# Nanobody substitutions against an FMN-binding protein

The surface covered by this nanobody combines helices, strands and connecting loops, with aromatic and charged side chains lying close together. It belongs to a pyridoxamine 5'-phosphate oxidase-related FMN-binding protein from Actinomycetes.

Target sequence: MRIDQITEILDRPLSQEMLARDLCRLAYVAKDGTPRNIPIAFAWNGKEAVMCTSKNAPKLASLRQNPAVAITIDTEVHPPKILLVRGTVELDEVEGIPEEYLEMNGSYEMTAEQRVEWEAEIRSLYDGMVRIVMTPTWAKLIDFETTLPSAVEELVQQRAERRRQNGDSVRSDEPGTSTS

Starting nanobody: DVQLVESGGGLVNPGGSLRLSCAASGRSLAGFDMGWFRQAPGKEREFVVAISNHGITYDAVSLEGRFTISRDNAKNTVYLQINSLRPEDTAVYYCASGTLEFGDADPVEIKVRYWGQGTLVTVSS

All structures and binding effects here are computed, and it would take experiments to confirm them. Residues are numbered sequentially along each chain, without an antibody numbering scheme. Each mutant carries one substitution in the nanobody and is compared with the current lead, which at first is the starting design.

## CDR3 at the target's T53 and S54

In CDR3, E101 rests against the target's T53 and S54, hydrogen bonding to both side chains and to the S54 backbone. What does E101S do?

Prediction: The mutant is far less likely to bind, by the model, which finds no reliable placement for it. Serine is probably too short to maintain the glutamate's hydrogen bonds.

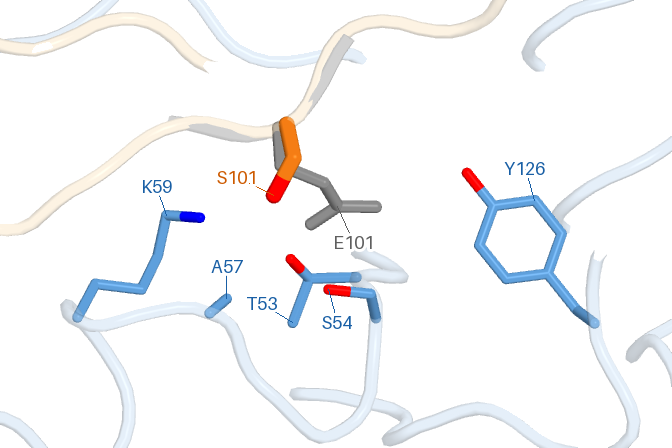
E101S near target T53, S54 and K59, with the old side chain in gray, the new one in orange and target residues in blue. Throughout, dashed lines are the polar contacts of just the one model drawn; some don't hold up in repeat predictions, and the text doesn't count them.

## CDR1 along the W118 helix

The backbone of G31 in CDR1 hydrogen bonds to the target's W118. How does G31L fare?

Prediction: Computed binding goes down sharply, and the complex has no dependable structure. Leucine may crowd a spot where the loop comes close to the target.

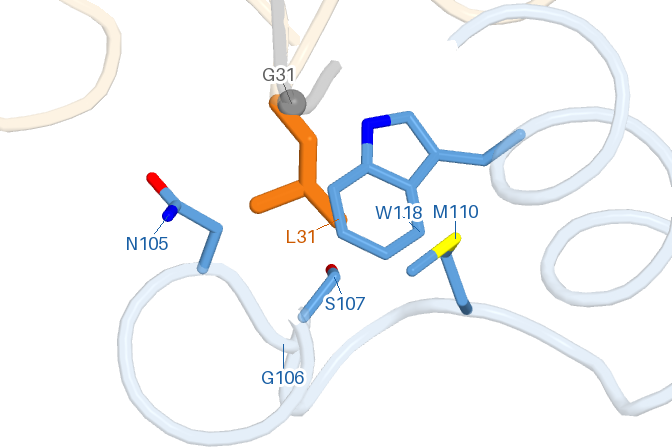
G31L with target N105, M110 and W118.

What about G31V, a smaller branched side chain in place of the same glycine beside target W118?

Prediction: It too falls far behind, with its position on the target uncertain. Branching next to the backbone may distort the loop or obstruct its approach.

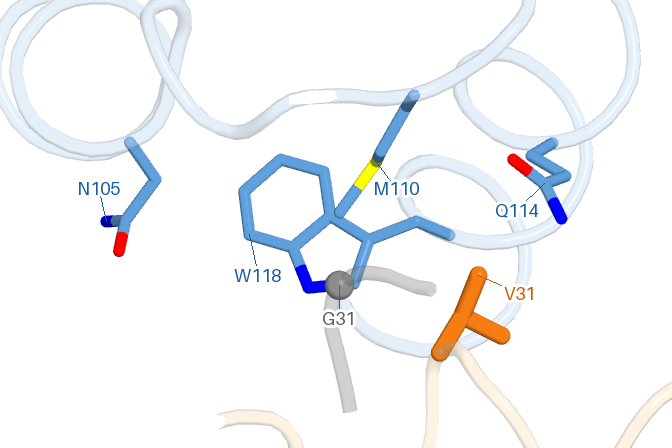
G31V with target M110, Q114 and W118.

Next along CDR1, F32 lies against the target's W118 and E121. What follows from F32V?

Prediction: The mutant is predicted to bind much worse, and the model cannot dock it convincingly. Valine probably cannot replace the broad surface that the ring offers the tryptophan.

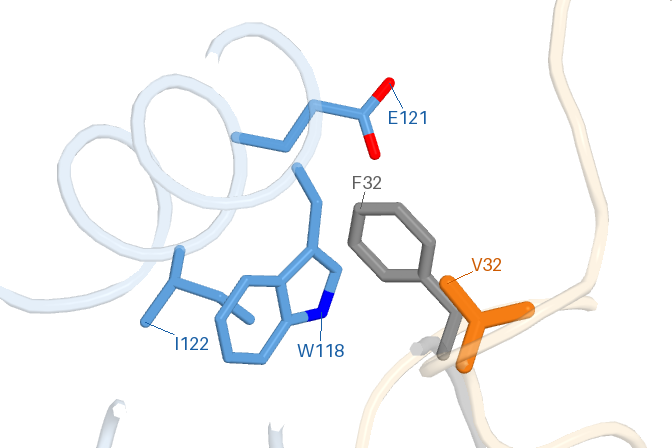
F32V with target W118, E121 and I122.

S28, also in CDR1, touches the target's Q114. What is the effect of S28Y?

Prediction: Computed binding stays about level, so the starting design remains the current lead. The tyrosine reaches target M110 as well as Q114, while small contacts come and go in CDR3. The position seems to have room for a ring without needing one.

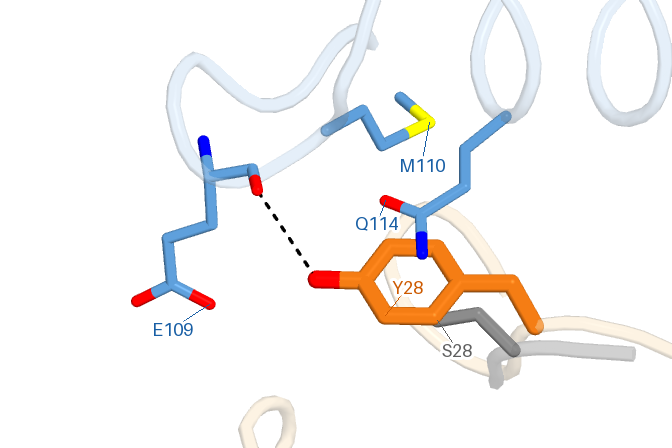
S28Y with target E109, M110 and Q114.

## CDR2 and the neighbouring loops

Y58 in CDR2 only grazes the target's P39. How does Y58A compare?

Prediction: It comes out ahead in the prediction and becomes the current lead. The alanine has no lasting contact with the target, and CDR3 loses some packing against target S54 and L125. The contacts do not explain the gain.

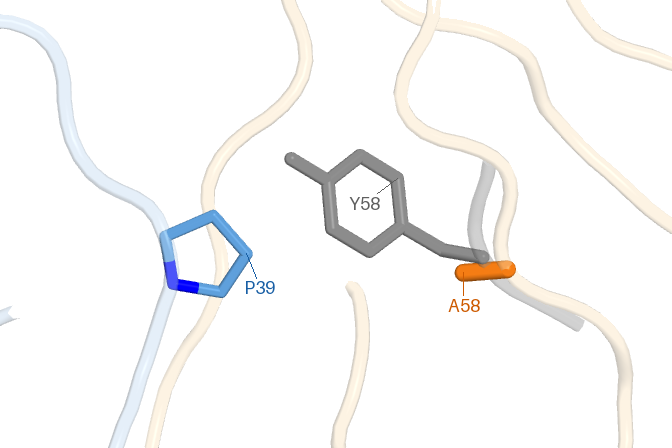
Y58A with target P39.

Back in CDR1, G31 still offers its backbone to target W118. What does G31I do in this background?

Prediction: The mutant is much less likely to bind, by the model. Isoleucine touches target M110, Q114 and W118, but the backbone hydrogen bond disappears, as does a salt bridge from binder E101 to target K59. As with leucine and valine, nonpolar bulk seems to upset the fit.

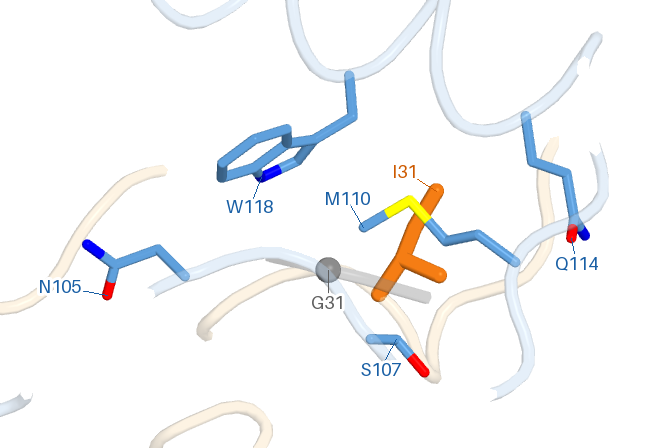
G31I with target M110, Q114 and W118.

In CDR2, N53 hydrogen bonds to the backbone of target N105. Where does N53Y leave the design?

Prediction: Computed binding goes down. The tyrosine packs against target N105 and Y108 and hydrogen bonds to N105 and the M104 backbone. However, binder H54 loses its own bond to that backbone, and binder N73 loses one to target E109. The ring may be displacing its neighbours' interactions.

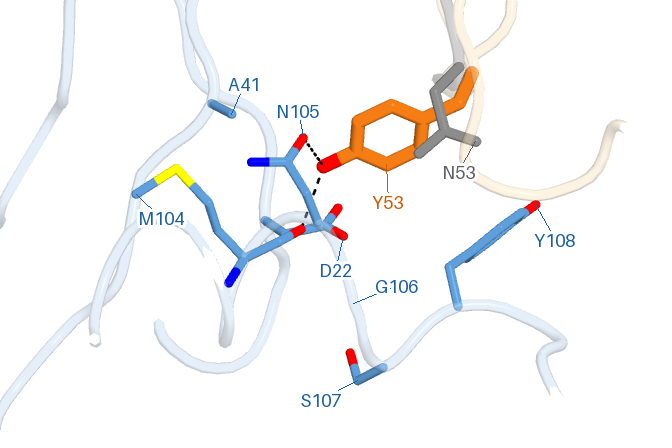
N53Y with target M104, N105 and Y108.

K111 in CDR3 leans on the target's Y126. How does K111I turn out?

Prediction: It is predicted to bind worse. Isoleucine hardly reaches Y126, which suggests that lysine's long chain matters more here than added hydrophobicity.

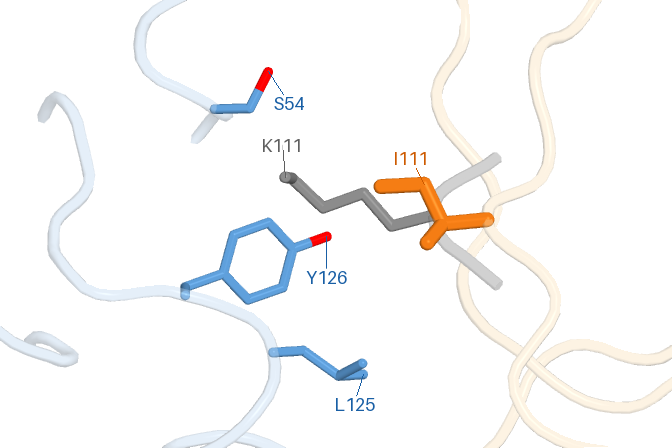
K111I with target L125 and Y126.

## CDR1 between S107 and W118

G31S adds a small polar side chain to the glycine whose backbone bonds to target W118. What happens?

Prediction: The mutant roughly ties with the current lead, which is retained. Serine keeps the W118 bond, adds one to the target's S107 backbone and touches M110 and W118. It appears small enough to fit, though losses elsewhere, including binder R113's salt bridge with target E121, may cancel any benefit.

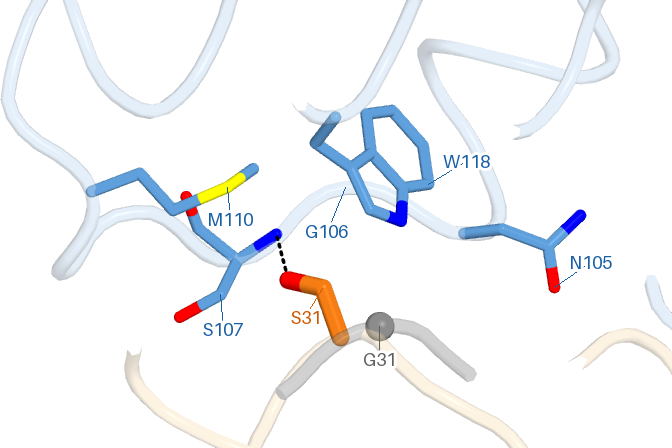
G31S with target S107, M110 and W118.

And G31R, which puts a long, charged side chain on that W118-bonded backbone?

Prediction: This one comes out behind in the prediction. Arginine forms a salt bridge with target E109 and lies against M110 and W118, but the backbone bond to W118 is gone, along with binder N53's bond to target N105. Flexibility and the charge pair may explain why it suffers less than the nonpolar replacements.

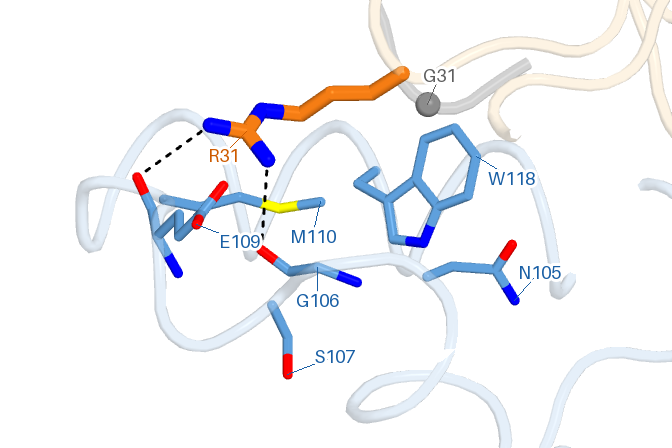
G31R with target E109, M110 and W118.

## CDR3 from L125 to R36

R113 in CDR3 makes a salt bridge with target E121, hydrogen bonds to S124 and rests on L125. What comes of R113L?

Prediction: The mutant is more likely to bind, by the model, and takes over as the current lead, carrying Y58A with it. Leucine packs against E121 and L125, and binder T99 and K111 now touch L125 too. Closer nonpolar packing around this target leucine probably outweighs the lost polar bonds.

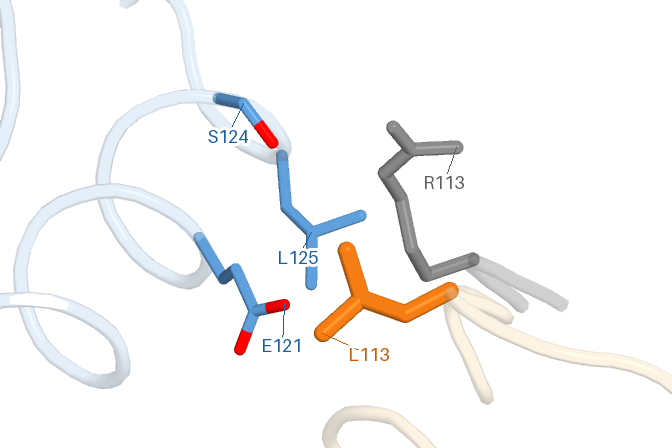
R113L with target E121, S124 and L125.

A105, elsewhere in CDR3, has no persistent contact with the target. What does A105D change?

Prediction: Computed binding goes up, and A105D joins Y58A and R113L in the current lead. The aspartate forms a salt bridge with R36 on a target strand. Binder D106 gains contacts with target P58 and the K59 backbone, while binder D104 leaves target Y28. The new charge pair plausibly settles the loop against this basic patch.

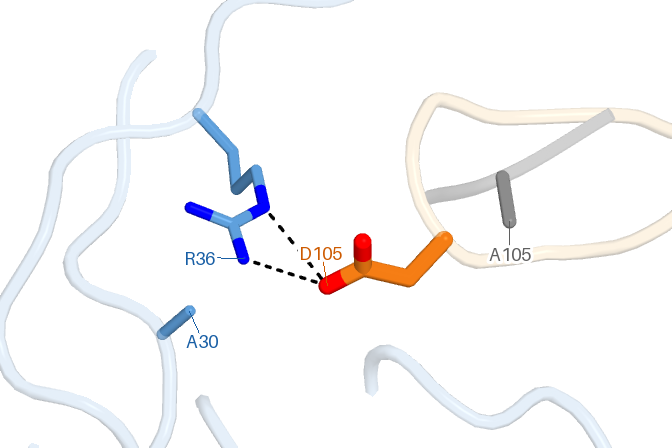
A105D with target A30 and R36.

Binder D106 now lies against target A57, P58 and K59, with a salt bridge to K59 and a hydrogen bond to its backbone. How does D106G fare?

Prediction: There is little change in computed binding, and the current lead stays. Glycine makes no stable contact, but binder V108 picks up target A57 and P58, and binder K111 bonds to the target's L125 backbone. The loop seems able to compensate by rearranging.

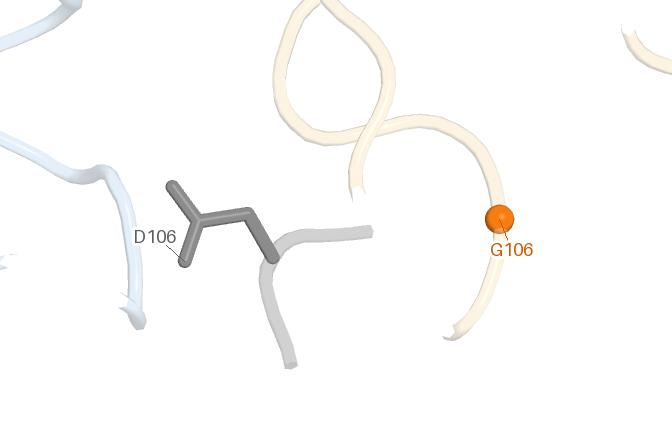
D106G, with the old binder laid onto the new pose and no target residue close enough to be drawn.

## The helix face from W118 to L125

In the current lead, F32 of CDR1 sits against target W118. What does the extra hydroxyl of F32Y do?

Prediction: The mutant comes out about even and is not carried forward. Tyrosine keeps the W118 contact and adds a hydrogen bond to target E121. Set beside the valine result, this suggests that the aromatic ring is what counts.

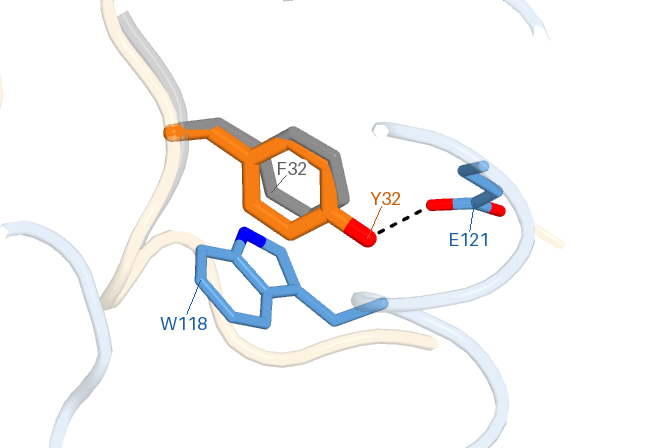
F32Y with target W118 and E121.

Binder K111 now spans both L125 and Y126 of the target. What is the result of K111V?

Prediction: The model rates it less likely to bind. Valine holds on to L125 but loses Y126, and binder T99 slips off L125. Like isoleucine, it is probably too short to cover both.

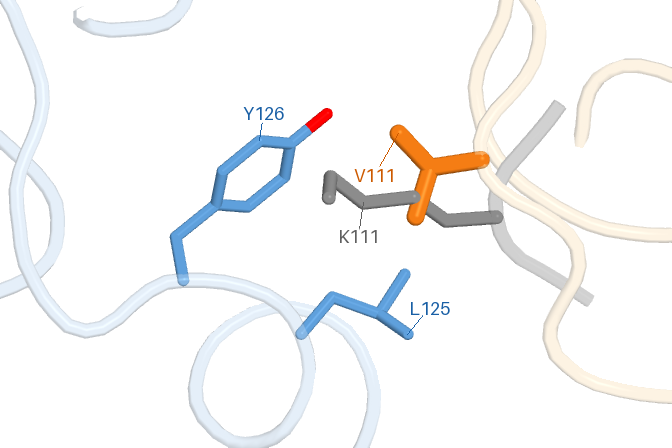
K111V with target L125 and Y126.

How about K111S, a small polar replacement for the lysine lying across target L125 and Y126?

Prediction: Computed binding drops here as well. Serine touches only L125, and binder D105 and D106 lose some contacts with target R36, P58 and K59. Every replacement at this position weakens or loses the Y126 contact, which points to reach as the requirement.

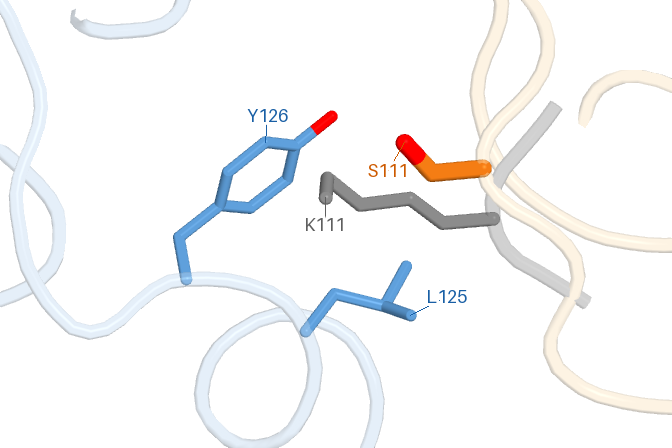
K111S with target L125 and Y126.

Binder L113 nestles against target E121 and L125. What does L113D do?

Prediction: The mutant is predicted to bind far worse. Aspartate still touches L125 but places a negative charge close to E121, and binder R27 loses its salt bridge with target E117. Repulsion is the likely cause, since neither arginine nor leucine brings a like charge to this acidic helix.

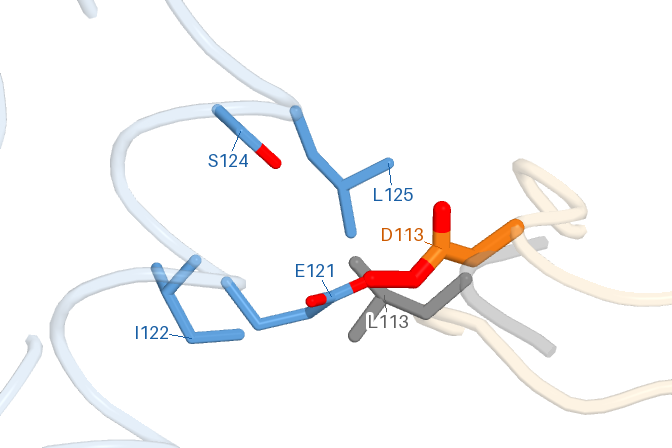
L113D with target E121 and L125.

## The whole interface

The best design overall combines Y58A, R113L and A105D. It is predicted to bind far better than the starting nanobody, and the model is confident about its interface.

Final nanobody: DVQLVESGGGLVNPGGSLRLSCAASGRSLAGFDMGWFRQAPGKEREFVVAISNHGITADAVSLEGRFTISRDNAKNTVYLQINSLRPEDTAVYYCASGTLEFGDDDPVEIKVLYWGQGTLVTVSS

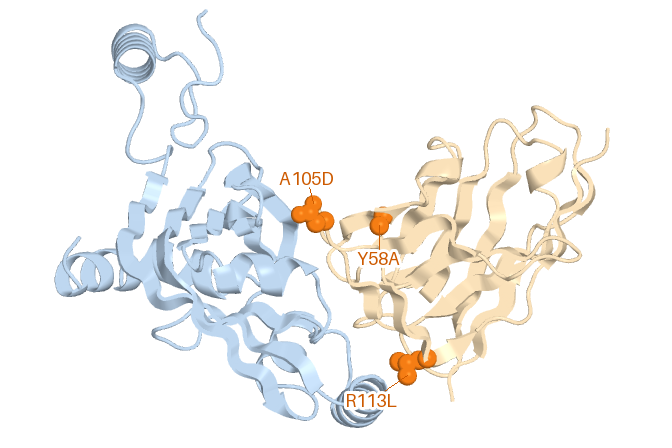
The final complex, with the target in pale blue, the binder in pale orange and the side chains that differ from the start as orange spheres.

What does this target want from a binder? Around its W118, the predictions favor glycine or serine at binder position 31, preserving the backbone hydrogen bond, and an aromatic ring at 32. Around its L125 and Y126, they favor leucine at binder position 113 and the long lysine at 111. Binder R27 and Y114 supply polar partners for the acidic side of that helix, although neither is tested by substitution.

Across the rest of the site, the predictions favor glutamate at binder position 101 to reach target T53 and S54, and aspartate at 105 to pair with target R36. In CDR2, asparagine at 53 and alanine at 58 are each preferred to tyrosine, while binder positions 28 and 106 tolerate the substitutions tried. The changes to avoid, by the model, are bulk at 31, loss of the ring at 32, shorter side chains at 101 or 111, and a negative charge at 113 beside the target's E121.